The target is an endonuclease domain-containing protein from Micrococcaceae, or possibly a single domain of it. Its site consists of a stretch of loop and a few neighbouring residues from helices and a strand. The binder is a nanobody of 112 residues.

Target sequence: MTARAAVELLRPGVDSPPESRLRLLIHNAGLPEPEVNQWIAGPDGRAISRPDLQYRRLRIALEYEGEHHLLDPAQWHRDIERDDRLRQVGWVVLRFTKKHLRQENAPATVEKIRRTLLDRGWRPGQSV

Starting nanobody: EVQLVESGGGLVQAGGSLRLSCVASGITIEYKDMAWYRQPPGNERDWVATIIVELTFYADSVKGRFTVSRDNAKNTLYLQMNSLEPEDTATYYCWDPGRQIWGQGTLVTVSS

The predicted pose of the binder on its target:
């Protein structure tokens, strides 16, 4: 990915989906590549959620929150219930907004992801 | 093109044991969430057991008698069933919740 393409992918809502921009941030920071579009099961084997990005072995889910979700009380309650079920099976959920994806905030966003990877047992040079 | 193929079912007397296998192809099952379900004759599918990374969960009706495990080298999920009862008679299915894929099922019949 070229430097120009990376800048275009970081533009808020213009050139790429936010989850693609989050993947690019992770890639450019040298962090391990997450899985995409995989369902997570609860204890009863039923699917709980399908996070944008995940590190399955470490049980880290990464979610982008659009403004629509933040302003919808019914969706907010469903998100809380879903997160509770994920915690029951050992998942940590990191949620990011478009503010987190802006270039001035990218170092802090990367550091949050890195710290979570380390806390869950990942070490630099290891695959996930 | 992902497939799950169950085997190991059959007729067994009450109190006996069976081990079911689910061989996966097209995916690697290491660290994936996997589950076993069963469908008794004339009834809906009931959850039996789930393995999530190294965590295992069991339905109350089978807890202490059944064990779910996996062999990563053989890409195979197992269900060890001990102290079988006639109520365990069912078609047993392997389930991949991540891709929402079922196997074809293997029949277990437990006779009195």
């Amino acid at each position: 990915m070229t430097a120009r393409a990376a800048v275009e992918l970081l533009r808020p809502g213009v050139d790429s989906p936010p989850e693609s921009r989050l993947r690019l941030l992770i890639h450019n920071a040298g962090l391990p590549e997450p899985e995409v579009n995989q369902w997570i099961a609860g204890p009863d084997g039923r699917a709980i959620s399908r996070p944008d990005l995940q590190y399955r072995r470490l049980r880290i889910a990464l979610e982008y929150e659009g403004e629509h979700h933040l302003l919808d009380p019914a969706q907010w309650h469903r998100d809380i219930e879903r997160d509770d079920r994920l915690r029951q099976v050992g998942w940590v959920v990191l949620r990011f907004t478009k503010k987190h994806l802006r270039q001035e905030n990218a170092p802090a966003t990367v550091e949050k992801i890195r710290r979570t990877l380390l806390d869950r047992g990942w070490r630099p040079g290891q695959s996930v | 093109e992902v497939q799950l193929v169950e085997s190991g079912g059959g007729l067994v007397q009450a109190g006996g044991s069976l081990r079911l296998s689910c061989v996966a192809s097209g995916i690697t099952i290491e660290y994936k969430d996997m589950a076993w379900y069963r469908q008794p004759p004339g009834n809906e599918r009931d959850w039996v057991a789930t393995i999530i990374v190294e965590l295992t969960f069991y339905a109350d009706s089978v807890k202490g008698r059944f064990t779910v495990s996996r062999d990563n080298a053989k890409n195979t999920l197992y269900l060890q069933m001990n102290s079988l009862e006639p109520e365990d008679t069912a078609t047993y299915y392997c389930w991949d919740p991540g891709r929402q894929i079922w196997g074809q099922g293997t029949l277990v019949t437990v006779s009195s």

Numbering runs sequentially along each chain and follows no antibody scheme. Every structure and every effect on binding described here comes from computation, not experiment.

The target's loop runs from Q38 to A47, with R56, R57, R59 and V89 nearby. In the starting model, the nanobody's CDR1 faces R56 and R57, and its CDR3 lies along the target's W39 and A41. CDR2 and the framework residues Y37 and W47 meet the target's P43, D44 and G45, and CDR2 also reaches R59 and V89.

The first mutant combines Y31F in CDR1 with T50N in CDR2, and relative to the starting design it is predicted to be a poorer binder. The nanobody's Y31 rests against the target's R57, while T50 hydrogen-bonds to the backbone of P43 and G45. Phenylalanine removes a hydroxyl from the first position, and asparagine puts a longer polar group at the second. The mutant cannot be placed reliably on the target, and neither mutation can be singled out. The starting design is kept.

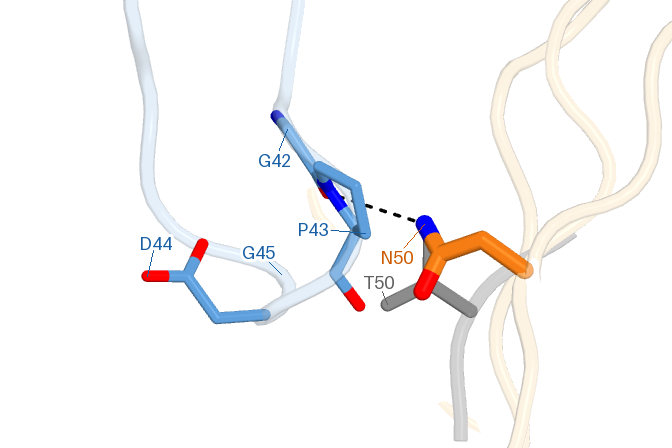
T50N beside the target's G42 to G45, with the old side chain gray, the new one orange and target residues blue. Each close-up shows one of several predicted models, with close polar atoms joined by dashes; a bond that most other predictions lack is treated as absent in the text.

Once K32R in CDR1 and V53G in CDR2 are introduced, the nanobody becomes a tighter binder in the prediction. Its K32 sits near the like charge of the target's R56. Arginine shares that drawback but adds a hydrogen bond to Q38, plausibly through its broader guanidinium group. Glycine at 53 gives up most of valine's contact with the target's R59. The new bond is an appealing explanation, although the two effects are not separated. Both mutations are carried forward.

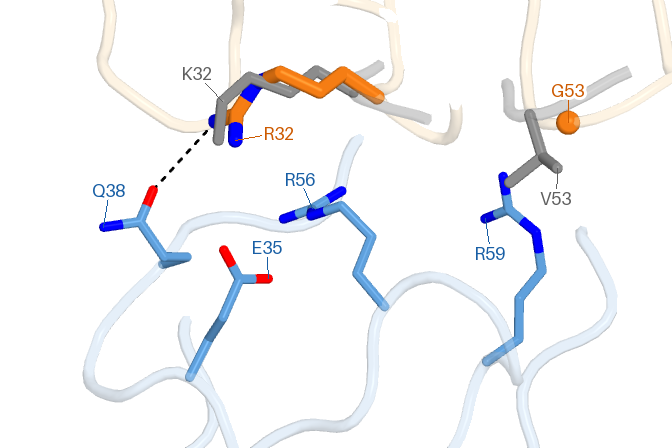
K32R and V53G with the target's E35, Q38, R56 and R59.

The nanobody carrying P97V in CDR3 is expected to associate with the target far more readily than the best design so far. Proline touches only the target's A41, whereas valine lies against W39, A41 and A47. A small branched hydrocarbon appears to suit this nonpolar patch, and losing the proline ring may also let the backbone settle. In CDR2, T50 gains contact with the target's G45 and I52 with A41. The valine is retained.

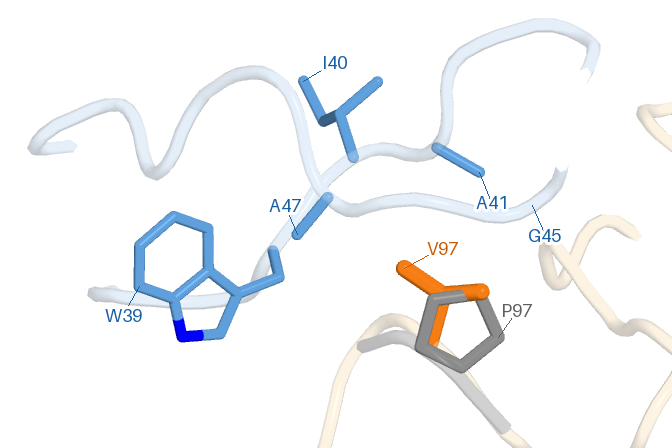
P97V among the target's W39, I40, A41, G45 and A47.

Under R99G, also in CDR3, predicted binding is worse. Arginine and glycine alike only graze the target's Q38, so little changes at the position itself, but the nanobody's V97 loses its contact with W39. Glycine may leave CDR3 too flexible to hold that neighbour in place. The mutation is dropped.

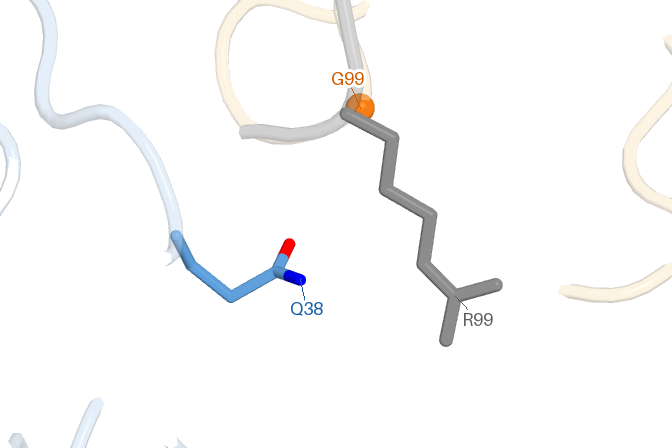
R99G next to the target's Q38.

Following G98A in CDR3, the modelled complex shows impaired binding. The nanobody's G98 forms a backbone-to-backbone hydrogen bond with the target's W39. Alanine keeps this bond and adds contact with Q38, but the hydrogen bond from the nanobody's R32 to that same glutamine disappears. Even a methyl group seems enough to disturb the arrangement around Q38. Glycine stays.

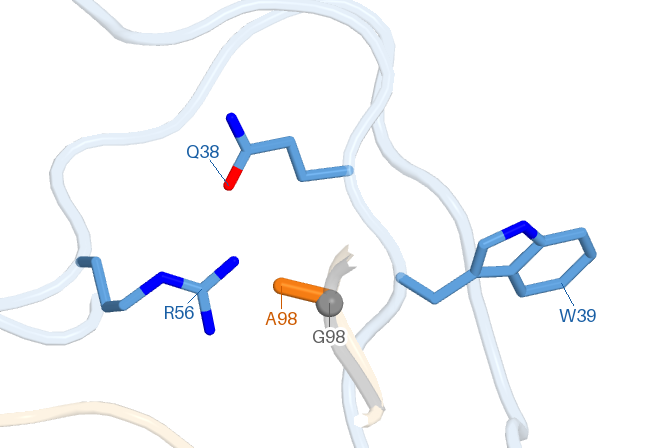
G98A with the target's Q38, W39 and R56.

Relative to the best design so far, D33A in CDR1 with V97I in CDR3 makes the nanobody a far poorer binder by prediction. Its D33 touches the target's A41, hydrogen-bonds to that residue's backbone and forms a salt bridge, now with R59 where the starting model had R56. Alanine can supply neither polar interaction, and isoleucine adds bulk where valine meets W39, A41 and A47. No dependable bound arrangement emerges, and either change could be responsible. Both are discarded.

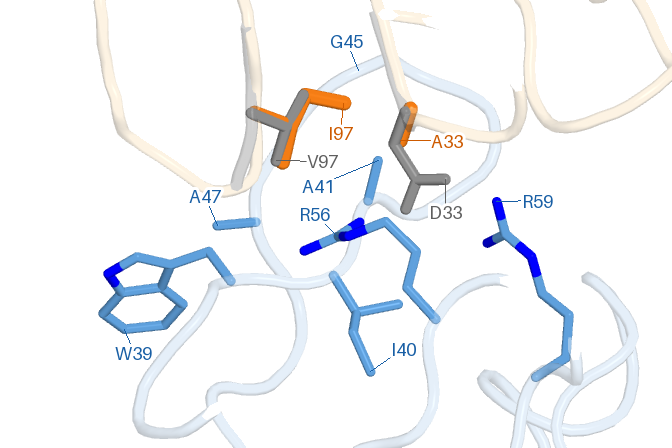
D33A and V97I laid onto the earlier pose, near the target's W39, A41, A47, R56 and R59.

Once T50V in CDR2 and R99F in CDR3 are introduced, the nanobody is computed to bind more tightly. Valine has threonine's shape without its hydroxyl, so it gives up the hydrogen bonds to the target's P43 and G45 backbone while still touching G45. Phenylalanine settles against Q38, which arginine only brushed. The nanobody's W47 also gains contact with the target's G45, and I52 with G42. Closer packing apparently outweighs the lost bonds, though the credit belongs to the pair. This mutant becomes the best design so far.

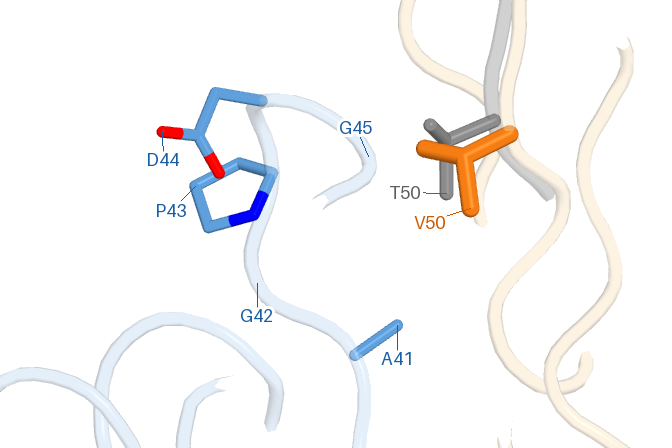
T50V against the target's loop from A41 to G45.

With E30T and R32G, both in CDR1, the nanobody is expected to associate far less readily. Its E30 has only marginal contact with the target's R56, while R32 now lies against R56 as well as bonding to Q38. Glycine removes the side chain behind both interactions, and threonine removes a negative charge near a basic patch. The arginine looks like the greater loss, but that is an inference, since the mutant has no trustworthy bound model. Neither change is kept.

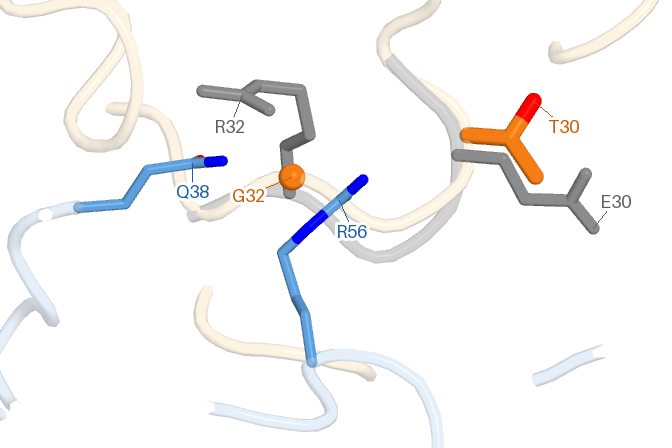
E30T and R32G laid onto the earlier pose, with the target's Q38 and R56.

Under D33W in CDR1 and G98L in CDR3, predicted binding is far worse. Tryptophan replaces the small acid that engages the target's A41 and R59 with a large neutral ring. Leucine brings bulk to the point where the nanobody's backbone meets W39. Lost charge pairing and crowding are both plausible causes, and the mutant's position on the target is uncertain. It is set aside.

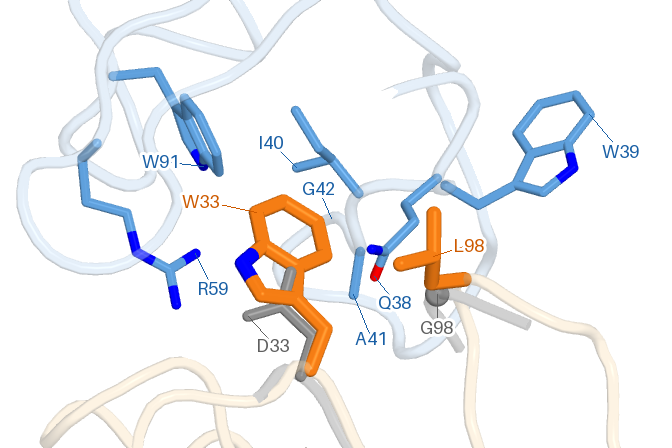
D33W and G98L laid onto the earlier pose, with the target's Q38 to G42, R59 and W91.

Following V97N and G98R, adjacent in CDR3, the complex shows greatly impaired binding in the computation. Asparagine offers a polar amide to the nonpolar patch formed by the target's W39, A41 and A47. Arginine puts a long, positive side chain in place of the glycine bonded to W39, not far from the target's R56. Both look like chemical mismatches, though no reliable structure shows which matters more. The earlier residues remain.

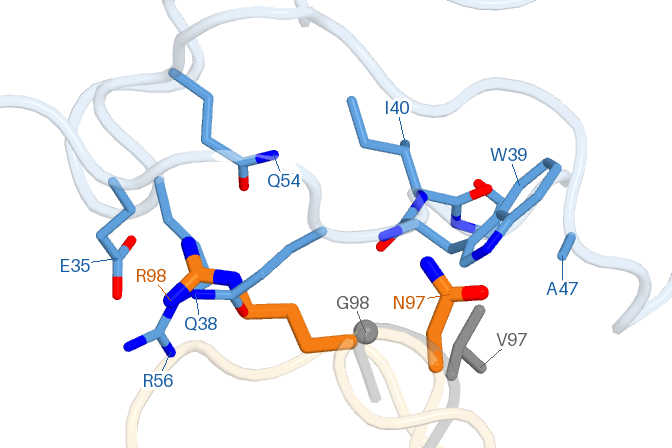
V97N and G98R laid onto the earlier pose, near the target's Q38, W39, A41, A47 and R56.

Relative to the best design so far, F57L in CDR2 makes the nanobody a far poorer predicted binder. Its F57 rests on the target's P43, and aromatic faces commonly pair well with proline rings. Leucine is hydrophobic too, but smaller and not flat, and with it the nanobody finds no well-defined placement. Because this mutation stands alone, it suggests that the ring itself matters. Phenylalanine is kept.

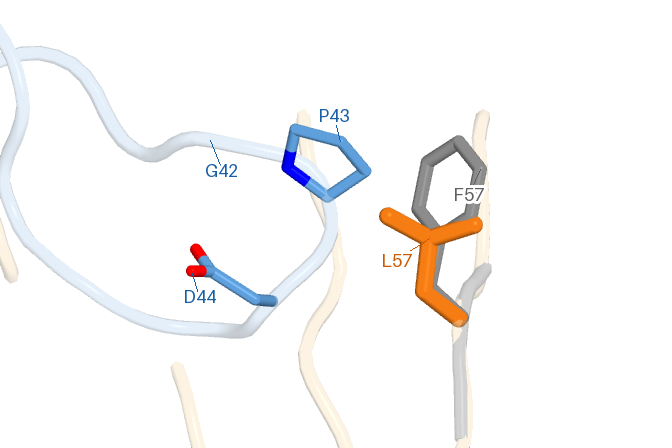
F57L laid onto the earlier pose, beside the target's G42, P43 and D44.

Once I52Y is introduced in CDR2, the nanobody becomes a much weaker binder in the model. Isoleucine touches the target's A41, G42 and V89. Tyrosine touches all three and adds a hydrogen bond to the G42 backbone, so the contacts do not explain the result. The larger ring may strain the fit, and an extra bond is evidently no guarantee of a predicted gain. Isoleucine stays.

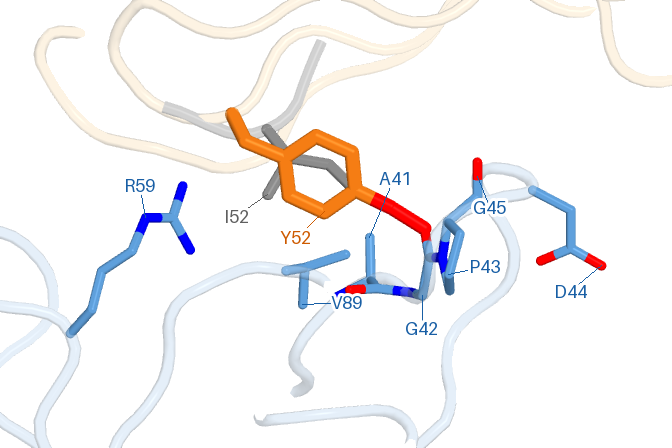
I52Y with the target's A41 to G45, R59 and V89.

The mutant with G53K in CDR2 and G98P in CDR3 is predicted to associate far less readily. Lysine brings a positive charge to a position that skims the target's R59. Proline restricts the backbone and lacks an amide hydrogen, either of which could upset the bond from the nanobody's residue 98 to the target's W39. With no credible bound model, these remain possibilities. Both glycines are retained.

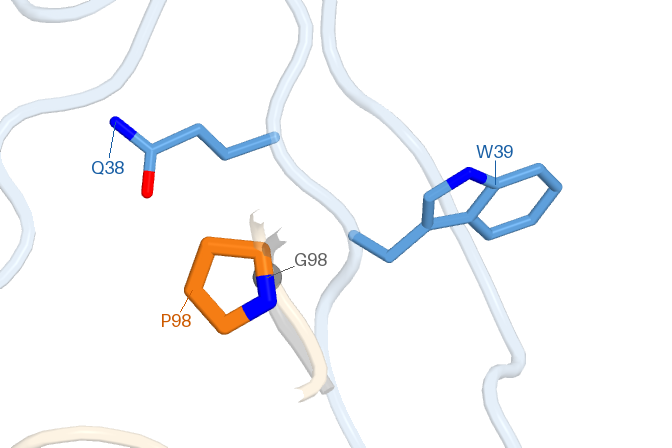
G98P laid onto the earlier pose, next to the target's Q38 and W39.

Under E30I in CDR1 and G98D in CDR3, computed binding is far worse. Isoleucine removes an acid on the fringe of the target's R56, and aspartate adds a charged side chain at the backbone contact with W39. The mutant cannot be positioned with any certainty. The result fits a preference for glycine at 98, although E30I may contribute. Neither is adopted.

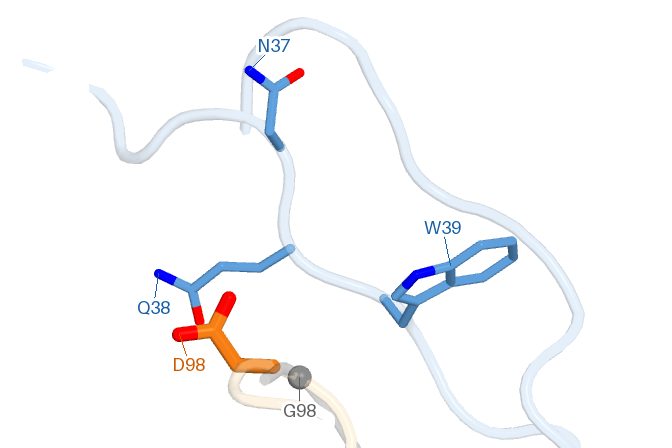
G98D laid onto the earlier pose, with the target's N37, Q38 and W39.

Following R32E in CDR1 and V97D in CDR3, the modelled complex shows severely impaired binding. Glutamate might seem a natural partner for the target's R56, but it replaces the arginine that bonds to Q38. Aspartate presses a charge against W39, A41 and A47, where shedding water is likely to be costly. The bound arrangement is unresolved, and any merit of the charge reversal is hidden by the pairing. Both are rejected.

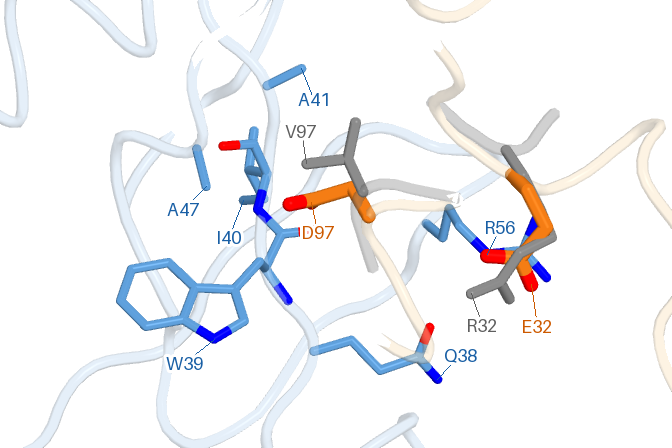
R32E and V97D laid onto the earlier pose, with the target's Q38 to A41, A47 and R56.

Relative to the best design so far, R32K in CDR1 with F57L in CDR2 is predicted to make a far poorer binder. Lysine restores the starting residue, which made no hydrogen bond to the target's Q38, and leucine again removes the ring over P43. The mutant has no reliable placement, but F57L alone does as much, so little is learned about lysine. The pair is not carried forward.

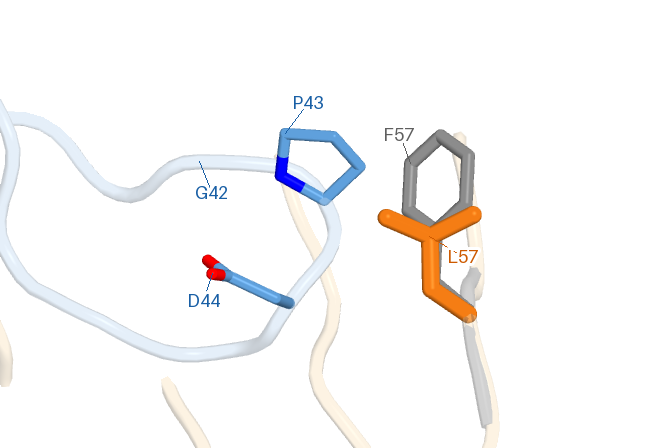
F57L laid onto the earlier pose, near the target's G42, P43 and D44.

The best design overall carries K32R, T50V, V53G, P97V and R99F. It is predicted to bind far better than the starting nanobody, and its interface is modelled with confidence.

Final nanobody: EVQLVESGGGLVQAGGSLRLSCVASGITIEYRDMAWYRQPPGNERDWVAVIIGELTFYADSVKGRFTVSRDNAKNTLYLQMNSLEPEDTATYYCWDVGFQIWGQGTLVTVSS

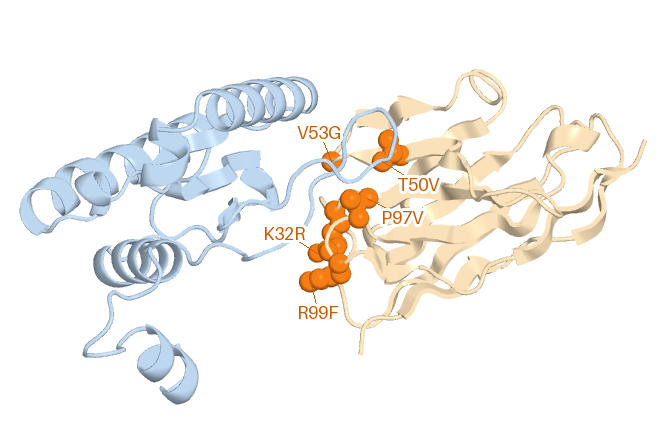
The final complex, with the target pale blue, the nanobody pale orange and the side chains changed from the start as orange spheres.

For this target, the predictions favor a binder that fits closely along the Q38 to A47 loop. The clearest preferences, each from a single mutation, are for valine at nanobody position 97 against the target's W39, A41 and A47, glycine at 98 beside the W39 backbone, an aromatic ring at 57 over P43, and isoleucine over tyrosine at 52. Paired mutations lend less direct support to arginine at 32 bonding to the target's Q38, aspartate at 33 engaging A41 and R59, valine at 50 against G45, glycine at 53 and phenylalanine at 99 against Q38. The predictions argue against any side chain at 98, glycine at 99, leucine at 57 and a bulky ring at 52, and more tentatively against polar residues at 97 or loss of the acid at 33. Throughout, they tend to reward side chains of matching size and shape more than added hydrogen bonds alone.